Mutations in a minibinder against a DUF4180 protein

The target was a DUF4180 domain-containing protein from Bacillota.

Target sequence: MNVKTIRNQNIAIVDKDEKITNAQDILDIMATSQYNSNCIGMILYKENLDESFFDLKTGLAGEILQKFSNYHFKLGIVGDFSHYTSKSLRDFIYECNMGNMVYFKEDLDSALSALVPETSKKHEN

Starting binder sequence: SELIRSIGQNFMIQGRILYILYKNGEITKEELKEEIRNVYREQLKDLSPEDKELVYERFLEIKPDFPKEIQDDALEILEEEILN

Backbone model:
């Protein structure tokens, strides 16, 4: 795992060869990155995740993403999502990208920019 | 408590995914209700009666954030699982 610092915020970048199949794998990475480097978020590559993550009916996405919400830890997932034909997955990705916790982006720079925006004005207090 | 807050957030995230599946016709209304019940059952299974009451109170706080179409069903299912 590598750490990238952007505007004094530390982001863990998980190696592409790491396999993530359950929520405990995420908790282990999250704990290590917080302890060693005080990270506030992480980047995963699409290939880190079992394909069942992208089949919403399996429940794996819900289980994993719940951990990021519970610990206020941000997530960027980098990859090509254009081949997925499921409307539910596309709707979910769209909703996530409009939020402030999980982002699905095509490249690392776009994901990092979403996790640590240069200047952002919240539309509420 | 942290446990009760965590359970409330799990209800929100898993419920959102299930609702998207339902709205897009990938699961039926009955399948949606069954999966909501499964989420509640797992989160409640090891809780004391006192903690179950706190979960119920937390759910009432977050219920307005659920899609209006499923709010009453989700509440009814939670009440059934707490009594179980």
């Amino acid at each position: 795992m590598n750490v990238k610092t952007i505007r004094n915020q530390n982001i863990a970048i998980v190696d592409k060869d790491e396999k993530i199949t359950n929520a405990q794998d995420i908790l282990d990475i999250m704990a290590t990155s917080q302890y060693n480097s005080n990270c506030i978020g992480m980047i995963l590559y699409k290939e880190n995740l079992d394909e069942s993550f992208f089949d919403l009916k399996t429940g794996l996405a819900g289980e994993i993403l719940q951990k990021f919400s519970n610990y206020h830890f941000k997530l960027g997932i980098v990859g090509d999502f254009s081949h997925y034909t499921s409307k539910s997955l596309r709707d979910f990705i769209y909703e996530c990208n409009m939020g402030n916790m999980v982002y699905f982006k095509e490249d690392l720079d776009s994901a990092l920019s979403a996790l640590v925006p240069e200047t952002s004005k919240k539309h509420e207090n | 408590s942290e446990l009760i807050r965590s359970i409330g957030q799990n209800f929100m995230i898993q419920g959102r995914i299930l609702y998207i599946l339902y709205k897009n016709g990938e699961i039926t209304k009955e399948e949606l209700k069954e999966e909501i019940r499964n989420v509640y059952r797992e989160q409640l299974k090891d809780l004391s009666p006192e903690d179950k009451e706190l979960v119920y109170e937390r759910f009432l706080e977050i219920k307005p954030d659920f899609p209006k179409e499923i709010q009453d069903d989700a509440l009814e299912i939670l009440e059934e699982e707490i009594l179980n």

All structures were computed, and the effect of each mutation was judged from the predicted complex rather than measured.

1. The starting design served as the reference for Q14N. Binder Q14, on the first helix, only grazed target E63. The mutant ranked far higher and became the reference. N14 formed a hydrogen bond with target Q66, which suggested that shortening the side chain by a methylene group had put its amide in a better position to meet a partner.

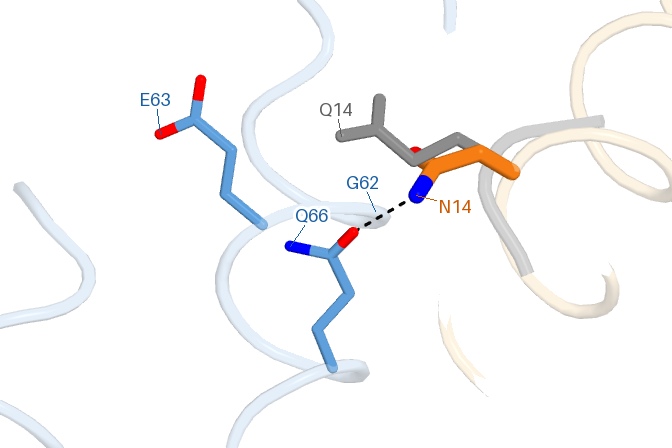
Q14N is shown beside target G62, E63 and Q66, with the old side chain in gray, the new one in orange and target residues in blue. Dashes in these pictures mark polar contacts in a single prediction; the discussion ignores those that don't recur across predictions.

2. N14Y/R16L replaced two polar residues on the first helix: N14, bonded to target Q66, and R16, which formed a salt bridge with target E95. Predicted affinity fell sharply, and both mutations were discarded. Y14 lay against target G62 and Q66 and hydrogen-bonded to the backbone of E63, while L16 touched target F92 and E95. The new contacts probably did not repay the loss of the Q66 bond and the salt bridge, although the cost of each mutation could not be separated.

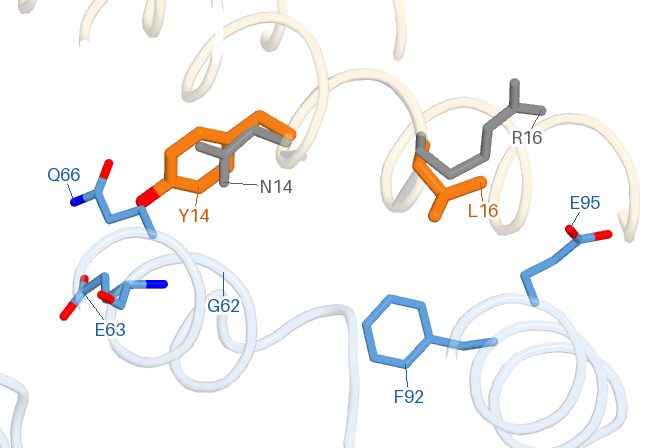
N14Y/R16L is shown with target G62, E63, Q66, F92 and E95.

3. S6Y/I17V altered the same helix, where S6 had rested against target N70 and I17 against target F92. This design ranked far lower than the reference. Y6 still met N70, and V17 touched target L56 as well as F92. Elsewhere, binder N14 gained contact with target G62, and binder E2 lost its hydrogen bond to target H72. These contacts did not clearly explain the drop or show which mutation caused it.

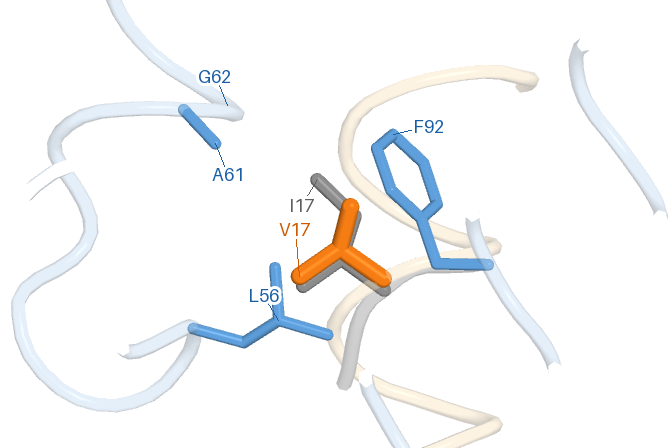
I17V appears with target L56, A61, G62 and F92.

4. E2S/R5E changed two residues near the binder's N-terminus, both hydrogen-bonded to target H72. The ranking was essentially unchanged, and the reference was retained. Neither new residue kept a steady contact with the target, but binder Q9 gained a hydrogen bond to target S69. Either the bonds to H72 contributed little or the new bond offset their loss.

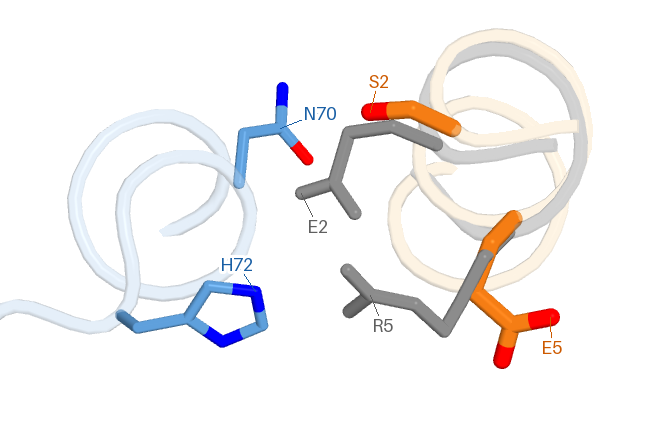
E2S/R5E is drawn with target N70 and H72.

5. I20Y placed an aromatic ring late in the first helix, where isoleucine had nestled against target S88, D91 and F92. A large fall in predicted affinity followed, and I20 stayed. Y20 kept those neighbors, added packing and a hydrogen bond with target E95, and bonded to S88 through its backbone. Farther away, binder S6, Q9 and N10 gained hydrogen bonds, while E2 and N14 lost theirs to target H72 and Q66. Accommodating the ring may have shifted the helix, so that local gains came at the expense of the overall fit.

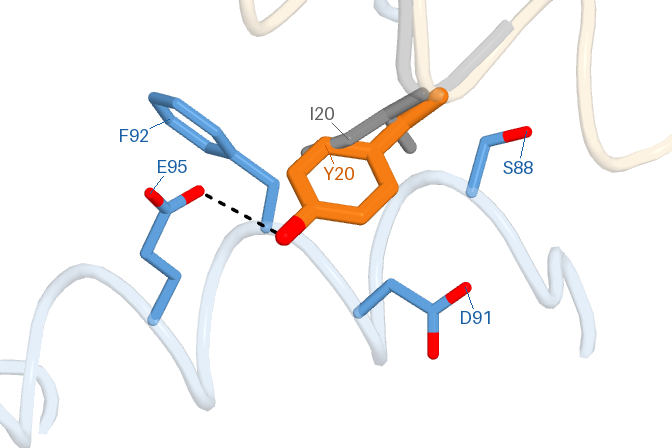
I20Y is shown among target S88, D91, F92 and E95.

6. E26D shortened an acidic residue in the loop after the first helix, where it was hydrogen-bonded to target S88. The mutant ranked level with the reference and was not adopted. D26 preserved the bond, although binder S6 lost its contact with target N70. A carboxylate of either length apparently suited the serine.

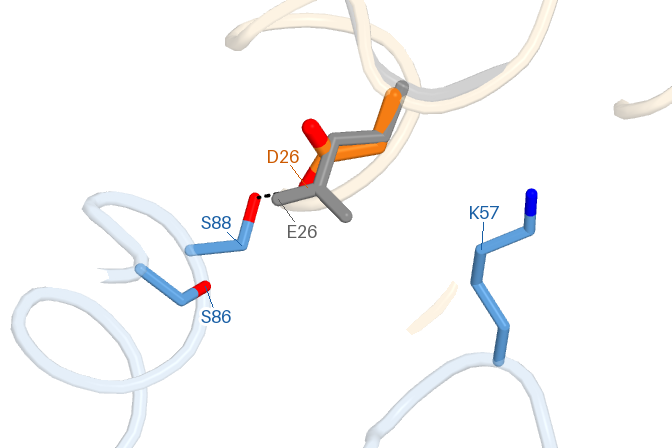
E26D appears beside target K57, S86 and S88.

7. I17T/E26Y changed both the helix residue that leaned on target F92 and the loop residue bonded to target S88. Predicted affinity fell steeply, and the reference stood. The binder adopted a different pose, with T17 against target S69 and Y26 touching target G59 and hydrogen-bonding to the backbone of L56. A smaller, more polar residue at 17, the loss of the carboxylate at 26, or both may have weakened the original arrangement.

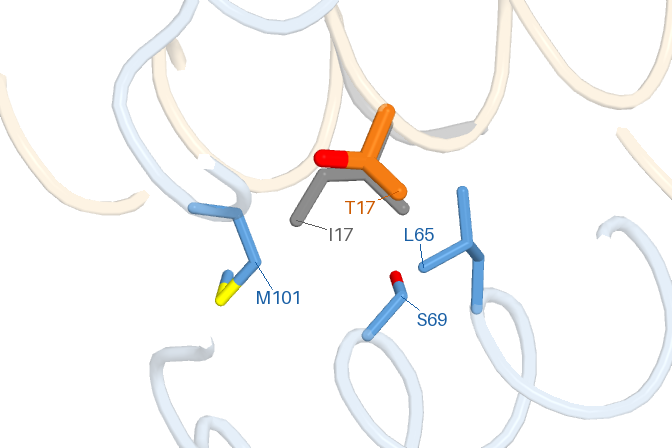
I17T is shown with target L65, S69 and M101, with the old binder superimposed on the new pose.

8. I20R put a long, positively charged side chain in place of the isoleucine touching target S88, D91 and F92. The design ranked far lower and was set aside. No reliable pose emerged, so its contacts could not be read. Although target D91 and E95 offered negative charge nearby, the site probably depended on compact hydrocarbon packing beside F92, which arginine would supply poorly.

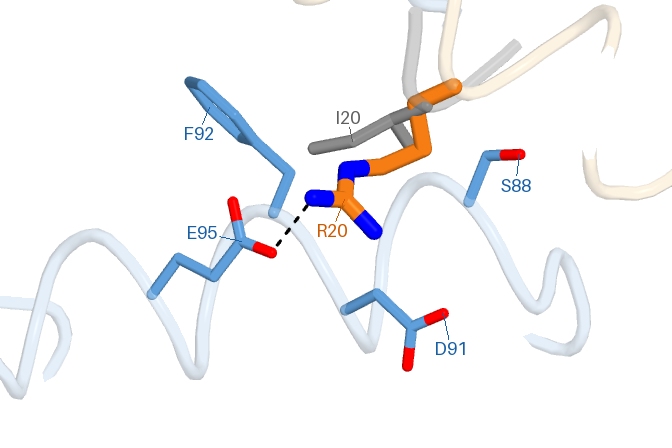
I20R is drawn with target S88, D91, F92 and E95.

9. I20L exchanged the same isoleucine, still against target S88, D91 and F92, for its isomer. Predicted affinity held steady, and the reference kept I20. L20 contacted target D91, F92 and E95 and bonded to S88 through its backbone. Binder I17 also reached target A61, and binder E26 bonded to target S86. Set beside tyrosine and arginine, leucine suggested that size and aliphatic character mattered more here than the position of the branch.

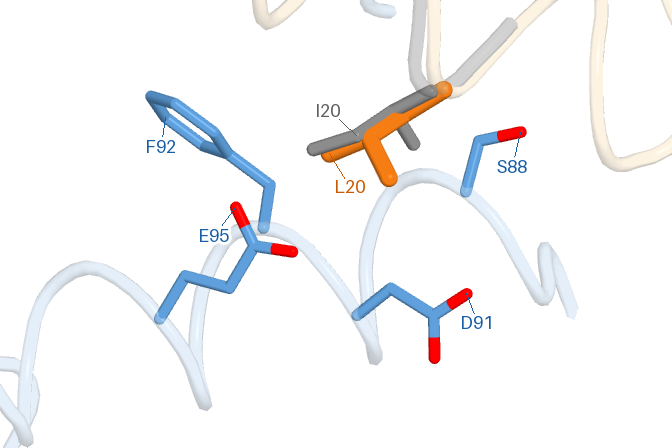
I20L appears among target S88, D91, F92 and E95.

10. S6N/N14D changed the serine resting on target N70 and the asparagine hydrogen-bonded to target Q66. Predicted affinity rose, and this design became the reference. N6 and D14 made the same contacts as their predecessors, leaving the gain without an obvious structural cause. The carboxylate may have accepted a stronger hydrogen bond from Q66, or the larger N6 may have fitted N70 more closely, but neither mutation was tested alone.

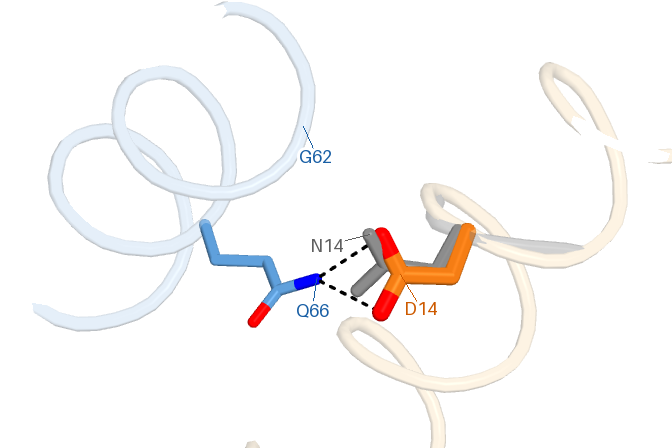
N14D is shown beside target G62 and Q66.

11. L47V trimmed a binder loop residue that had no steady contact with the target. The design ranked about the same as the new reference and was not carried forward. V47 likewise stayed clear of the target, which probably accounted for the lack of effect.

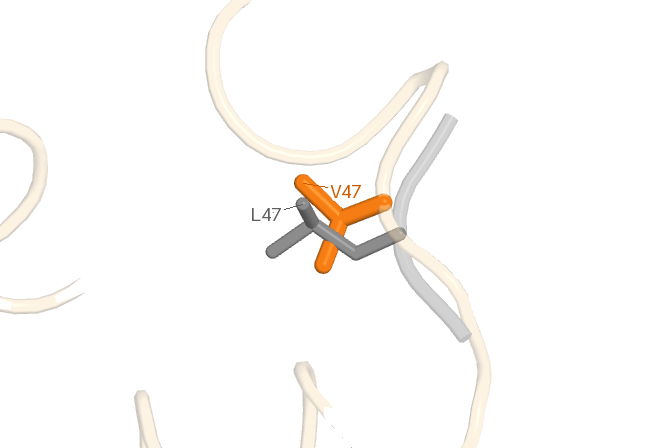
L47V is shown with no target residue near enough to draw.

12. L54K introduced a charge on the binder's third helix, at a leucine that lay outside the interface. The ranking scarcely moved, and L54 was retained. K54 found no lasting partner on the target. Binder R16 gained packing against target E95, but this apparently added little.

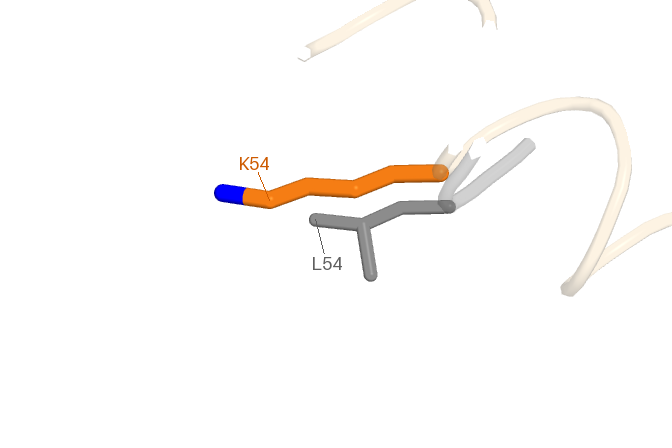
L54K appears without target residues, none being close enough to include.

13. D14W substituted a large indole for the carboxylate bonded to target Q66. Predicted affinity was little changed, and D14 remained in the reference. W14 also hydrogen-bonded to Q66 and spread across target G59, G62 and E63, while the backbone of binder E26 lost its bond to target K57. The glycines, lacking side chains, probably left room for the ring. Asparagine, aspartate and tryptophan all bonded to Q66, whereas glutamine and tyrosine had not, so that bond seemed more important than size.

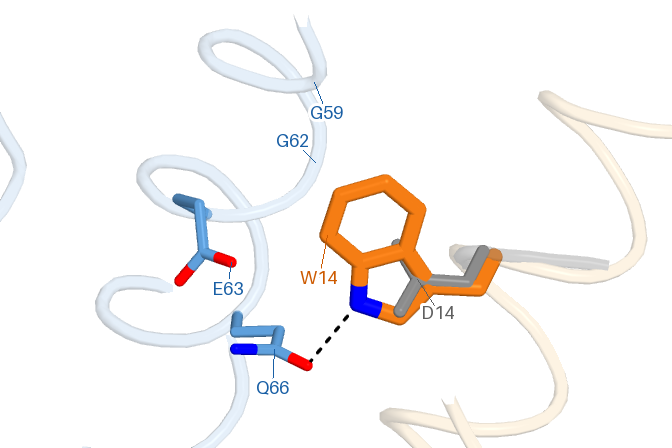
D14W is drawn with target G59, G62, E63 and Q66.

14. D14W/P49G again replaced the aspartate bonded to target Q66, together with a third-helix proline that made no steady target contact. The pair ranked on a par with the reference, which was kept. W14 repeated its contacts from the previous round, the bond from binder E26 to target K57 was again lost, and G49 stayed out of the interface. The glycine therefore seemed to have little effect of its own.

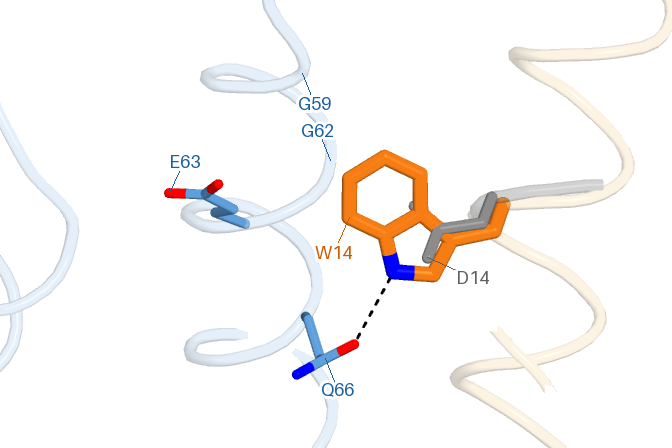
D14W from the double mutant is shown with target G59, G62, E63 and Q66.

15. E2R/E26Q removed two negative charges from the binder. E2 had been hydrogen-bonded to target H72, and E26 to target S88 and, through its backbone, K57. The mutant ranked far lower and was dropped. R2 only brushed H72, and Q26 retained just the S88 bond. Binder I17 gained contact with target L56, but binder R5 lost its hold on target S69 and H72, and D14 its bond to Q66. The bonds from E2 to H72 and from E26 to K57 had each been lost before without penalty, so the shift in charge or the wider disturbance seemed a likelier cause. Neither mutation could be singled out.

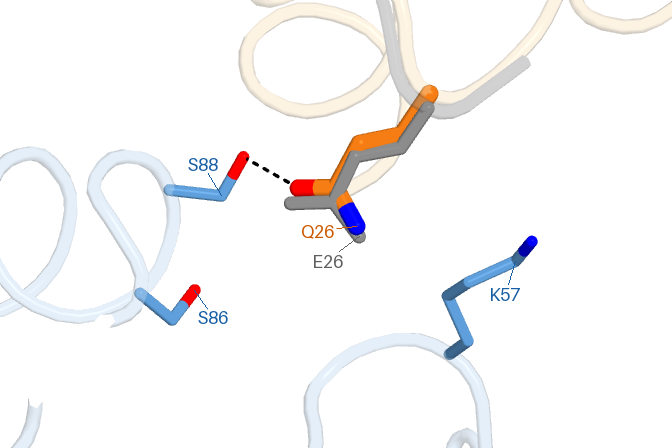
E26Q appears with target K57, S86 and S88.

16. E26D was repeated in the current reference, where E26 bonded to target S88 and, through its backbone, K57. Predicted affinity stayed about the same, and E26 was retained. D26 kept the S88 bond but lost the one to K57, while the backbone of binder I20 gained a bond to S88. As in round 6, either acidic residue seemed adequate.

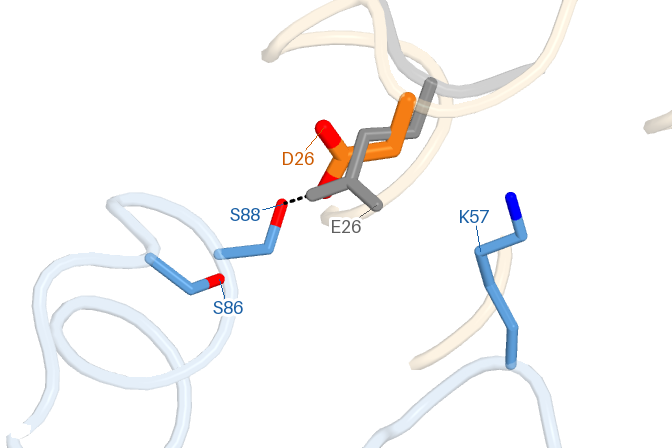
E26D is shown next to target K57, S86 and S88.

The best design was the reference established in round 10, which differed from the start by S6N/Q14D. It ranked far higher than the starting binder, and its interface was predicted with confidence.

Final binder sequence: SELIRNIGQNFMIDGRILYILYKNGEITKEELKEEIRNVYREQLKDLSPEDKELVYERFLEIKPDFPKEIQDDALEILEEEILN

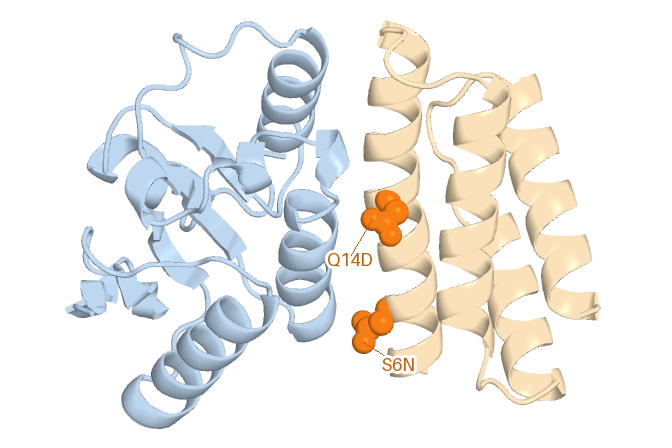
The whole final complex is shown with the target in pale blue, the binder in pale orange and the side chains changed by S6N/Q14D as orange spheres.

The predictions favored a binder whose first helix presented a nonpolar strip flanked by polar contacts. Binder I13 met target G62, L65 and Q66, binder I17 and I20 covered target F92, and binder L21 lay against target L56 and K57. Alongside them, binder R16 and K23 formed salt bridges with target E95 and D91, and binder N24 bonded to target S88 and D91. Positions 13, 21, 23 and 24 were never varied, so their roles rested on modelled contacts alone.

The clearest preferences were for a residue at 14 that could hydrogen-bond to target Q66 (asparagine, aspartate or tryptophan) and for isoleucine or leucine at 20. Either acidic residue served at 26, and asparagine at 6 was favored in combination with D14. Changes at 47, 49 and 54 made little difference. The predictions argued against glutamine at 14 and against tyrosine or arginine at 20. They also disfavored N14Y/R16L, S6Y/I17V, I17T/E26Y and E2R/E26Q as pairs, which made keeping R16, I17 and an acid at 26 the cautious choice.